# Substitutions in a nanobody directed at a methyltransferase type 11 domain-containing protein

The starting design was a 121-residue nanobody (VHH) modelled against a methyltransferase type 11 domain-containing protein. Both chains are numbered sequentially.

Target sequence: MKIVLGAGRTSFSGWVSTQQNELNLLNRKKFEQRFSENSIDAMLAEHVWEHMAMEDGIIAAQNCYDFLKPGGYLRCAVPDAYFRNEEYQKLVQVGGPGPADHAAATHKIVYNYHTFSQVFKKAGFEVDLLEYCDEEGNFHYTYWNEDDGKVGRSFRYDTRNSMNKLGMVSVIIDAKKPLVMTLSSYK

Starting nanobody: QVQLQESGGGLVQPGGSLRLSCAASGRTSGILQMSWFRQAPGKEREFVAVARLITGSTFYADSVQGRFTVSRDDAKNTVYLQMNSLKPEDTAVYYCAIDLLTIEALEFDYWGQGTQVTVSS

Here is the predicted structure of the unmutated complex.
């Protein structure tokens, strides 16, 4: 089974859409009512984590980890704090661009590739970077198959991007649950 | 900043029971989870059990499922490992580890010194 977290009006063939009021990522009982532990093949979350404080983001990642199969994954995308575009940063900032009804008004954090990766590593995931800006603002991407989870606000799929100018990018990761349970490293 | 103290190890016959304790002291606010690992001579350290202190879930390695139980005392920042139906292959040094609810540095993971468990007839 493949699920979309915080899907809104999005729908993808072969994916089950879920909404925040049906599946609250901070409420383990909501997961337990629908799923068994270690049962989900894949999860997709586009622009969900920026609406949670960092600590809540770790808790949400831990809940997702517990319900993914070993070898399963969570594809996650958020606004990128390292993208050097002043208009973009104004829109995605904590509290959004000003209007209370703007979708970004409830943003609680702006991640970069490092801080976003560490949230999921803390929950036990191995993290692959698919799209991100580095500390110098340079954009990087690796090919990813849309059939494995399509991110609309991405290099290839957002119409605000053109050959000459990037207008909308995300930090996009695949957070992979190891085949063997390896909670917290040890020495 | 955080210190872990395991106790409760010892020598026990096959089929016997032991209860291990792991107490966290020092800067203990915001503990995400407490875990048990073990290492037998000549083998790699392996996962045994975890108590997720915020979400409330527990998980066990397949080799101990149904025989070992993790419990906790949140007021004391203490996790217990009740080990029943012990087998010779459970012989190992048992380590407690904690993770804090933070990403500031992943090196804030802390480990105890370990306690020896020996199962021998």
């Amino acid at each position: 089974m493949k699920i979309v977290l915080g899907a809104g009006r999005t729908s993808f063939s072969g994916w089950v859409s879920t909404q925040q009021n049906e599946l609250n990522l901070l409420n383990r009982k909501k997961f337990e009512q629908r799923f068994s532990e270690n049962s989900i093949d894949a999860m997709l979350a586009e622009h969900v984590w920026e609406h949670m404080a960092m600590e809540d983001g770790i808790i949400a990642a831990q809940n997702c980890y517990d319900f993914l199969k070993p070898g399963g994954y969570l594809r996650c995308a958020v606004p990128d704090a390292y993208f050097r575009n002043e208009e973009y940063q104004k829109l995605v900032q904590v509290g959004g661009p000003g209007p209370a009804d703007h979708a970004a008004a409830t943003h609680k954090i702006v991640y970069n590739y490092h801080t976003f990766s560490q949230v999921f590593k803390k929950a036990g995931f191995e993290v692959d970077l698919l799209e991100y800006c580095d500390e110098e603002g340079n954009f990087h991407y690796t090919y990813w198959n849309e059939d494995d989870g399509k991110v609309g606000r991405s290099f290839r799929y957002d119409t605000r991007n053109s050959m000459n100018k990037l207008g909308m990018v995300s930090v996009i990761i695949d957070a992979k649950k190891p085949l063997v349970m390896t909670l917290s490293s040890y020495k | 900043q955080v210190q872990l103290q395991e106790s409760g190890g010892g020598l026990v016959q096959p089929g016997g029971s032991l209860r291990l304790s792991c107490a966290a002291s020092g800067r203990t606010s915001g503990i995400l989870q407490m875990s048990w690992f073990r290492q037998a001579p000549g083998k790699e350290r392996e996962f045994v059990a975890v108590a997720r202190l915020i979400t409330g879930s527990t998980f066990y390695a397949d080799s101990v499922q149904g025989r070992f139980t993790v419990s906790r005392d949140d007021a004391k920042n203490t996790v217990y490992l009740q080990m029943n139906s012990l087998k010779p292959e459970d012989t190992a040094v048992y380590y407690c580890a904690i993770d804090l609810l933070t990403i500031e540095a992943l090196e804030f993971d802390y480990w105890g010194q370990g306690t020896q468990v020996t199962v021998s007839s």

The nanobody lay across a helical face of the target. In CDR1, L32 packed on target I58, Q62 and K122, and Q33 hydrogen-bonded to Q62. CDR2 R52 and CDR3 D99 formed salt bridges with target D66 and K122, respectively. Framework F37 and F47 met the target's C-terminal tail.

All structures, and all gains, losses and ties reported here, were computational estimates rather than measurements. Each variant was built from and compared with the incumbent, the best design up to that point.

## CDR2 and CDR3 on the helical face

T55Q+F59D altered CDR2, where T55 grazed target R28, I59, Q62 and N63, and F59 packed on target E37, D66 and M181. Predicted association was strongly disfavored relative to the incumbent. No reliable pose emerged; an aspartate near acidic E37 and D66 may have been repelled, although neither substitution was tested alone.

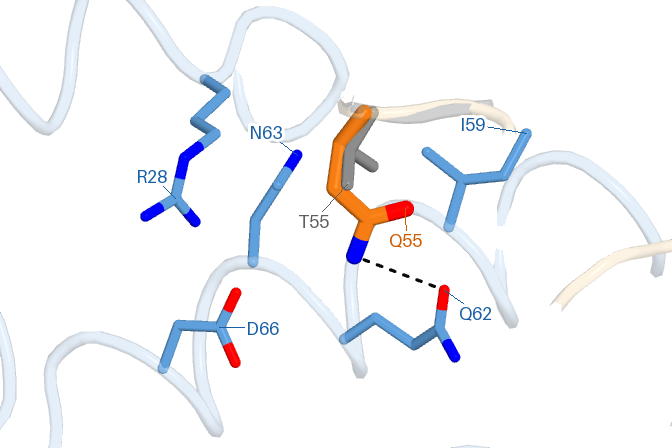
T55Q near target R28, Q62 and N63, with the old side chain gray, the new one orange and target residues blue. Dashes in these pictures mark polar contacts in a single prediction; the description keeps to bonds found in a majority of the models.

I54F+D109Y replaced an isoleucine packed on target I59 and a CDR3 aspartate without a stable contact. Predicted affinity stayed about level. F54 still packed on I59 and Y109 found no lasting partner, so the added bulk apparently contributed little.

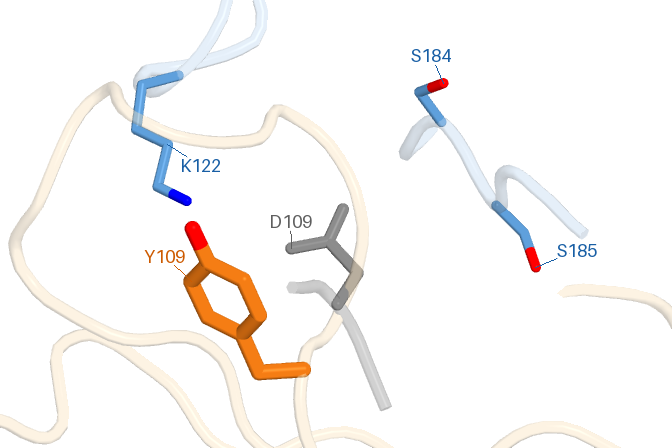
D109Y with target K122, S184 and S185.

F59Y+L101W changed F59, on target E37, D66 and M181, and L101, on target E55, I58 and I59. The swap left a weaker predicted binder. Y59 hydrogen-bonded to target D66, but W101 retained only E55, and losing the nonpolar isoleucine contacts may have outweighed that bond.

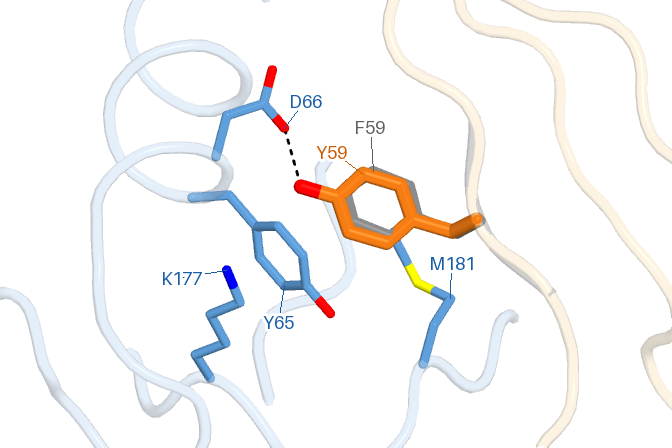
F59Y near target Y65, D66 and M181, with the old binder laid onto the new pose.

T102W+I103L changed CDR3 T102, which brushed target I58 and K122, and I103, which nestled among target M54, I58, T115, Q118 and V119. The computed interaction was far weaker than the incumbent's. The complex could not be modelled with confidence; either the bulky tryptophan or the differently branched leucine might have spoiled the fit.

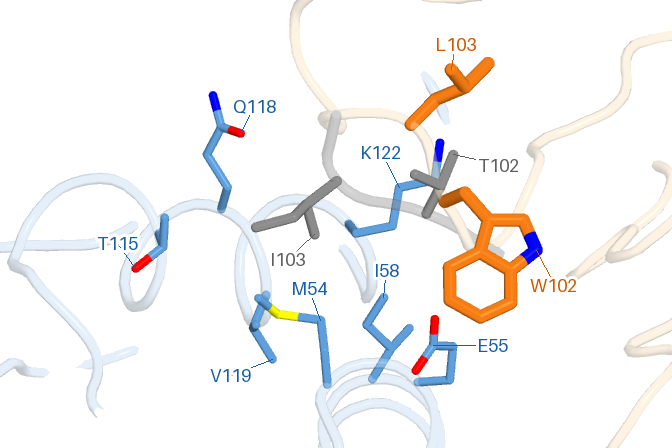
T102W+I103L near target M54, I58, V119 and K122, laid onto the earlier design's pose.

## CDR2 and the patch at target I58 and I59

S57G removed a side chain that packed on target R28 and hydrogen-bonded to target D66. Predicted association was favored, and this variant became the incumbent. G57 only skimmed R28, so the contacts did not explain the gain; glycine may have permitted a more comfortable loop conformation.

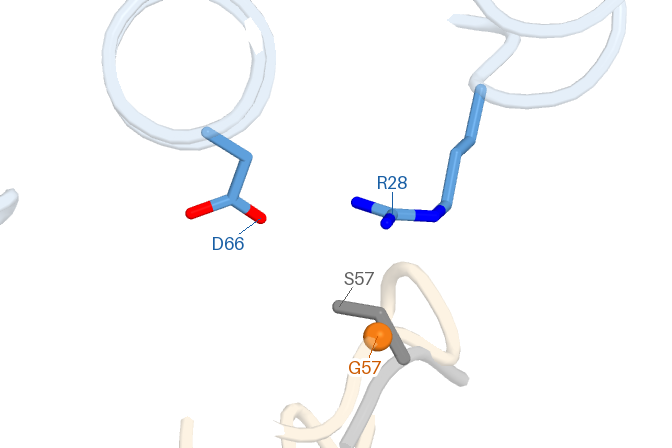
S57G with target R28 and D66.

L101H placed a polar ring where leucine packed on target E55, I58 and I59. Predicted affinity fell. H101 kept that packing and hydrogen-bonded to the E55 backbone, but binder D99 lost its salt bridge with target K122. That loss, or polarity against the isoleucines, probably accounted for the decline.

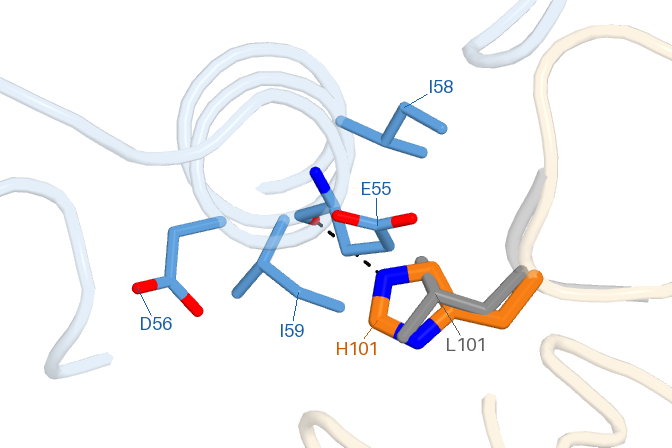
L101H with target E55, I58 and I59.

T55S+L101Y changed T55, now packed on target R28 and N63, and L101, on target E55, I58 and I59. The swap gave a much weaker predicted binder. S55 hydrogen-bonded to target Q62, while Y101, like tryptophan, kept only E55, suggesting that large rings fitted this patch poorly.

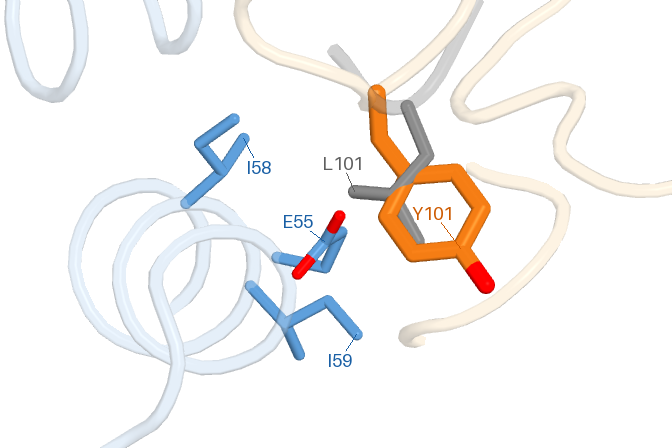
L101Y with target E55, I58 and I59.

R52H+G56S replaced the arginine that packed on target Q62 and paired with D66, and a glycine lying lightly against target R28. The modelled interaction was far weaker than the incumbent's. No dependable pose was obtained. Histidine, shorter and mostly neutral, probably could not sustain the salt bridge, though serine may also have strained the loop.

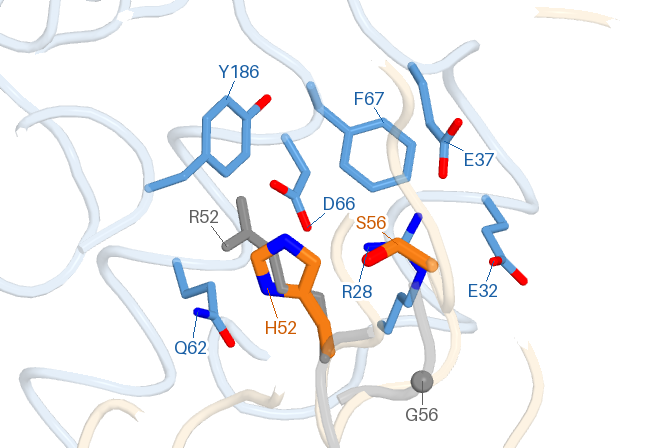
R52H+G56S near target R28, Q62 and D66, laid onto the earlier design's pose.

## CDR3, the target's tail and the D66 salt bridge

E107G removed a CDR3 glutamate with no persistent target contact. Predicted association was on par with the incumbent, which was retained. Binder T102 and A105 gained backbone hydrogen bonds to target K122, and I103 to target Q118, but binder F47 left target Y186, possibly offsetting them.

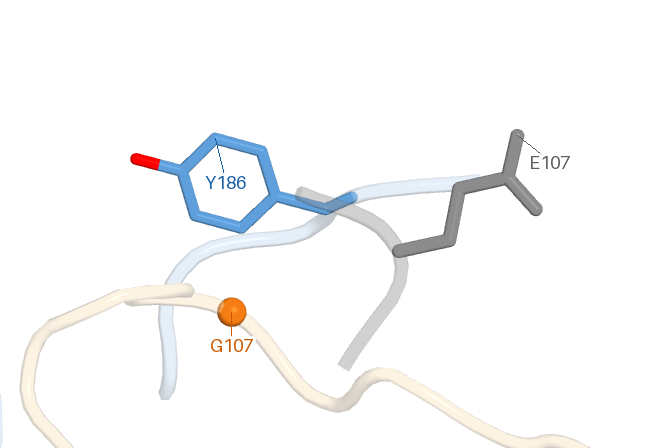
E107G near target Y186, with the old binder laid onto the new pose.

F108Y added a hydroxyl to a ring that only brushed target K122. Computed affinity stayed roughly level. Y108 packed on target Y186 and hydrogen-bonded to its backbone, a bond that may merely have replaced one with water.

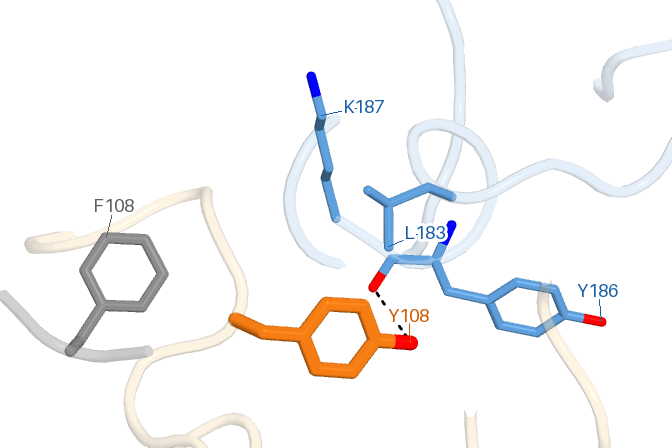
F108Y near target L183, Y186 and K187, with the old binder laid onto the new pose.

L101Y+T102V changed the leucine on target E55, I58 and I59 and the threonine grazing target I58 and K122. The swap left a far weaker predicted binder. Y101 again held only E55, and V102 made no stable contact. Two steep declines with different partners implicated the tyrosine without isolating it.

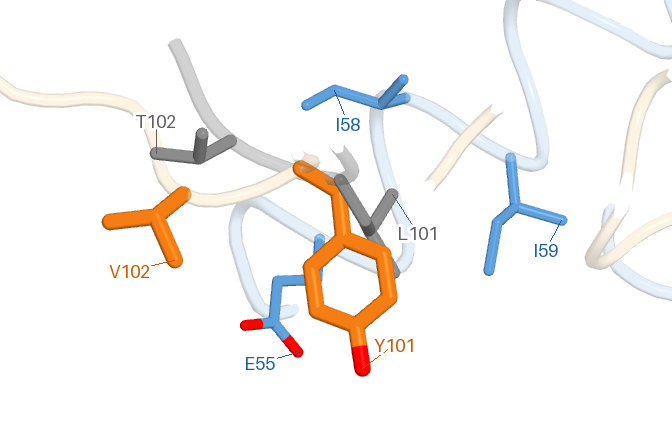
L101Y+T102V with target E55, I58 and I59.

R52K exchanged the cation that packed on target Q62 and formed the D66 salt bridge. The predicted interaction was weaker than the incumbent's. K52 preserved both contacts, but binder F59 moved from target E37 and D66 to M181. Charge alone seemed insufficient; arginine's broad guanidinium group may have positioned CDR2 better.

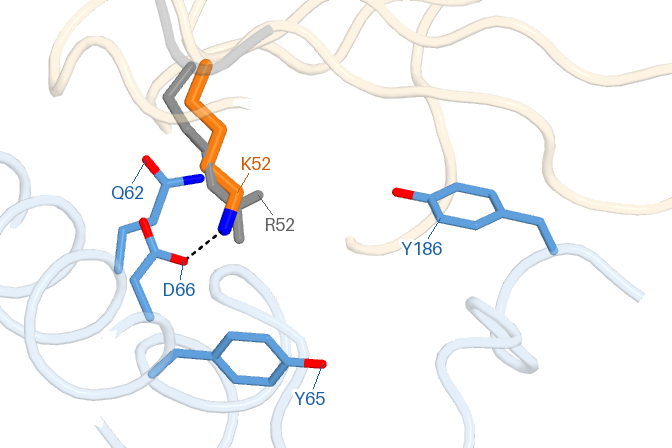
R52K with target Q62, Y65 and D66.

L101I+F108W changed L101, on target E55, I58 and I59, and F108, in slight contact with target K122. Predicted association was favored, making this the incumbent. The pose shifted: I101 packed on E55 and I59, while W108 packed on target L183 and S185 and hydrogen-bonded to the S184 backbone. Binder F37 and F47 also rearranged along the tail. A better grip there was plausible, but neither substitution could be credited alone.

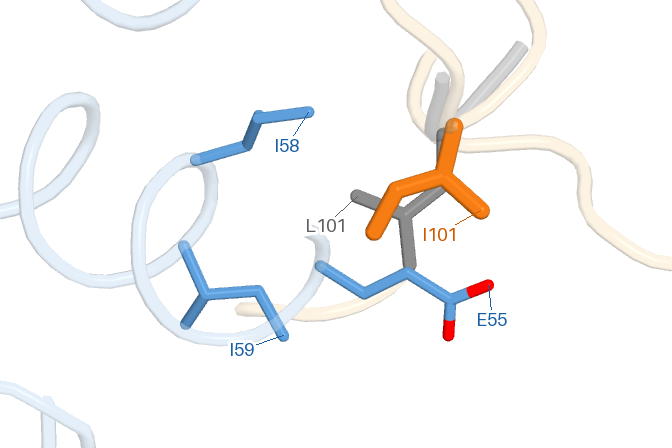
L101I with target E55, I58 and I59.

I101V+E107Y shortened the isoleucine on target E55 and I59 and replaced a glutamate now grazing target K187. Predicted affinity fell sharply. V101 packed on target E55 and I58, Y107 met target Y186, and binder F47 lost target T182. Valine may have been too short to reach I59, or tyrosine may have disturbed the tail.

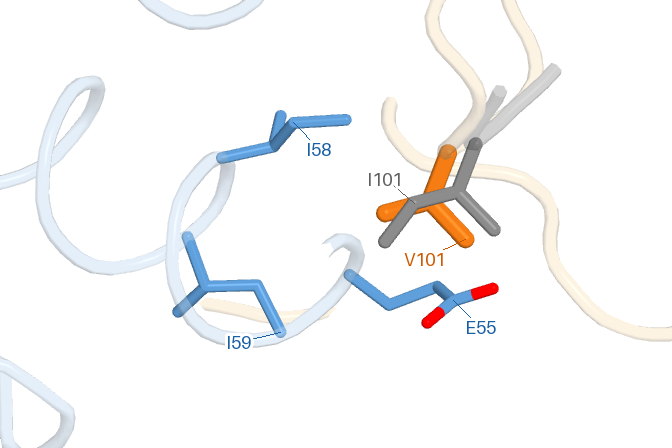
I101V with target E55, I58 and I59.

## The loops around target Q62, D66 and K122

Q33D+E107G changed the CDR1 glutamine hydrogen-bonded to target Q62 and the glutamate grazing target K187. The swap produced a stronger predicted binder, which became the incumbent. D33 kept the bond, and G107 lightly touched target K122, Y186 and K187. Aspartate may have complemented nearby K122, but E107G had been neutral only in an earlier background, so their contributions remained unresolved.

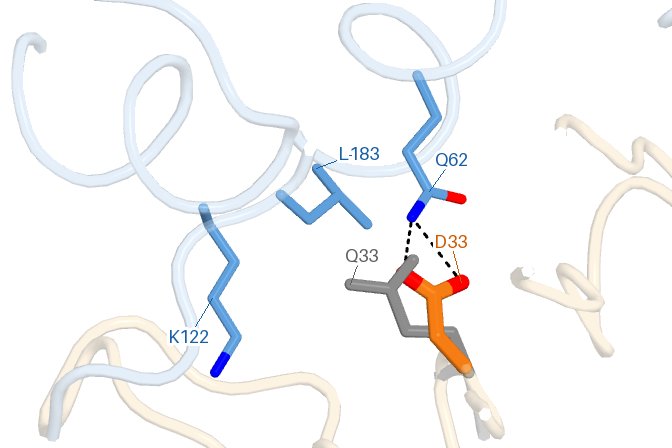
Q33D with target Q62, K122 and L183.

L100E altered a residue that hydrogen-bonded to target K122 through its backbone. The computed interaction roughly matched that of the incumbent, which was kept. E100 retained the bond, suggesting that the side chain mattered little.

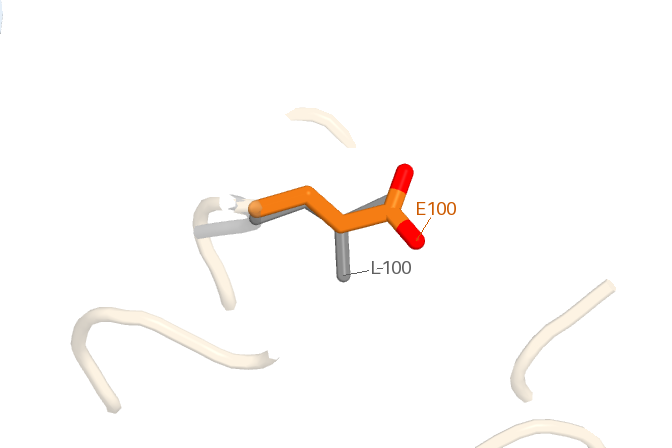
L100E, with no target residue close enough to be drawn.

G56K+G57Y replaced CDR2 glycines that both skimmed target R28, with G57 also near target D66. Predicted association was disfavored. K56 still only grazed R28, whereas Y57 packed on target E37, Y65, D66 and M181 and hydrogen-bonded to N38 and K177. These added contacts did not explain the decline; loop strain or repulsion between K56 and R28 might have.

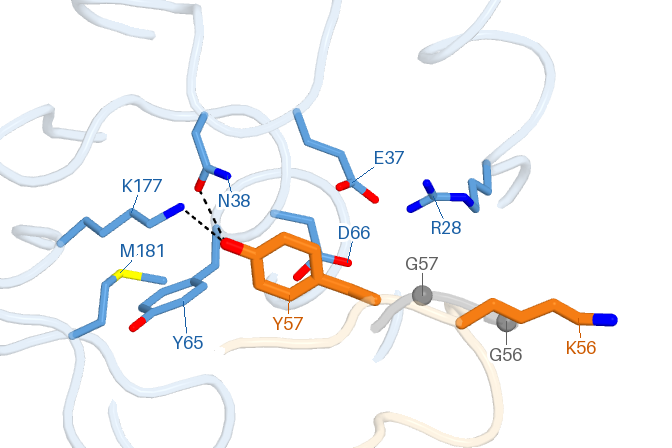
G56K+G57Y with target R28, E37, Y65 and D66.

R52F put a neutral ring in place of the arginine that packed on target Q62 and D66 and paired with the latter. Predicted affinity fell steeply. No credible pose was found, probably because phenylalanine left D66 without its charged partner.

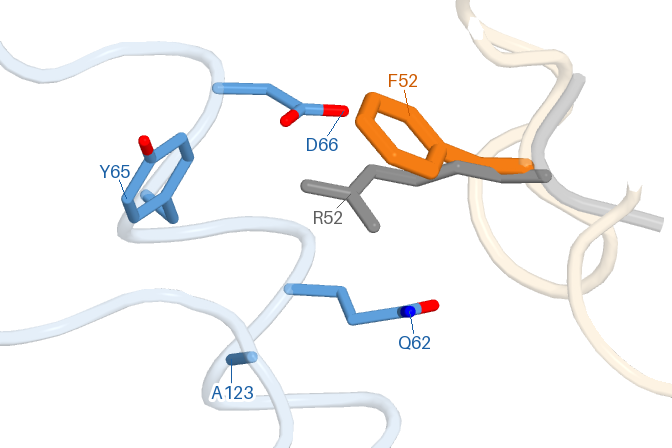
R52F near target Q62, Y65 and D66, laid onto the earlier design's pose.

## The resulting interface

The best design carried Q33D+S57G+L101I+E107G+F108W. It had a confidently modelled interface and was predicted to bind far better than the starting design.

Final nanobody: QVQLQESGGGLVQPGGSLRLSCAASGRTSGILDMSWFRQAPGKEREFVAVARLITGGTFYADSVQGRFTVSRDDAKNTVYLQMNSLKPEDTAVYYCAIDLITIEALGWDYWGQGTQVTVSS

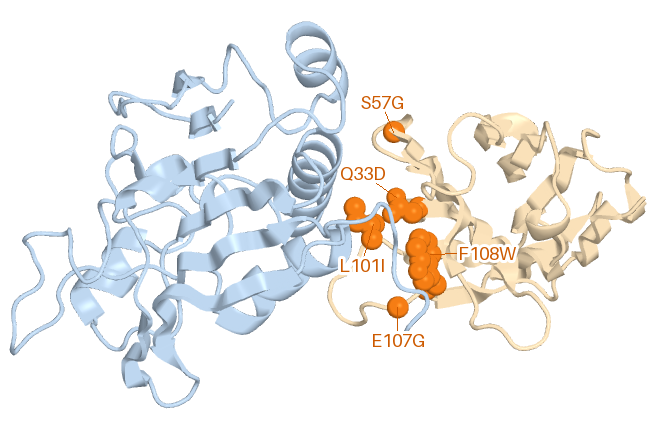
The final complex, with the target pale blue, the binder pale orange and side chains differing from the start as orange spheres.

On the helical face, the predictions favored arginine at binder position 52 opposite target D66, and a branched aliphatic residue, leucine or isoleucine, at 101 against target I59. The best design also kept L32 on target I58, I103 among target M54, I58 and V119, and a hydrogen-bond partner for target Q62 at 33. Target K122 was held by binder D99 and the CDR3 backbone. The target's tail, from M181 to S185, lay against binder aromatics F37, F47, F59 and W108.

In CDR2, the predictions favored glycine at 57 over serine, while positions 54, 100 and 109 tolerated the changes tried. They argued against lysine or phenylalanine at 52 and histidine at 101. From paired substitutions only, they also cautioned against large rings or valine at 101, histidine at 52, aspartate at 59, changes to the T102 and I103 pair, and bulk at 56 and 57. Added hydrogen bonds alone did not reliably improve predicted binding.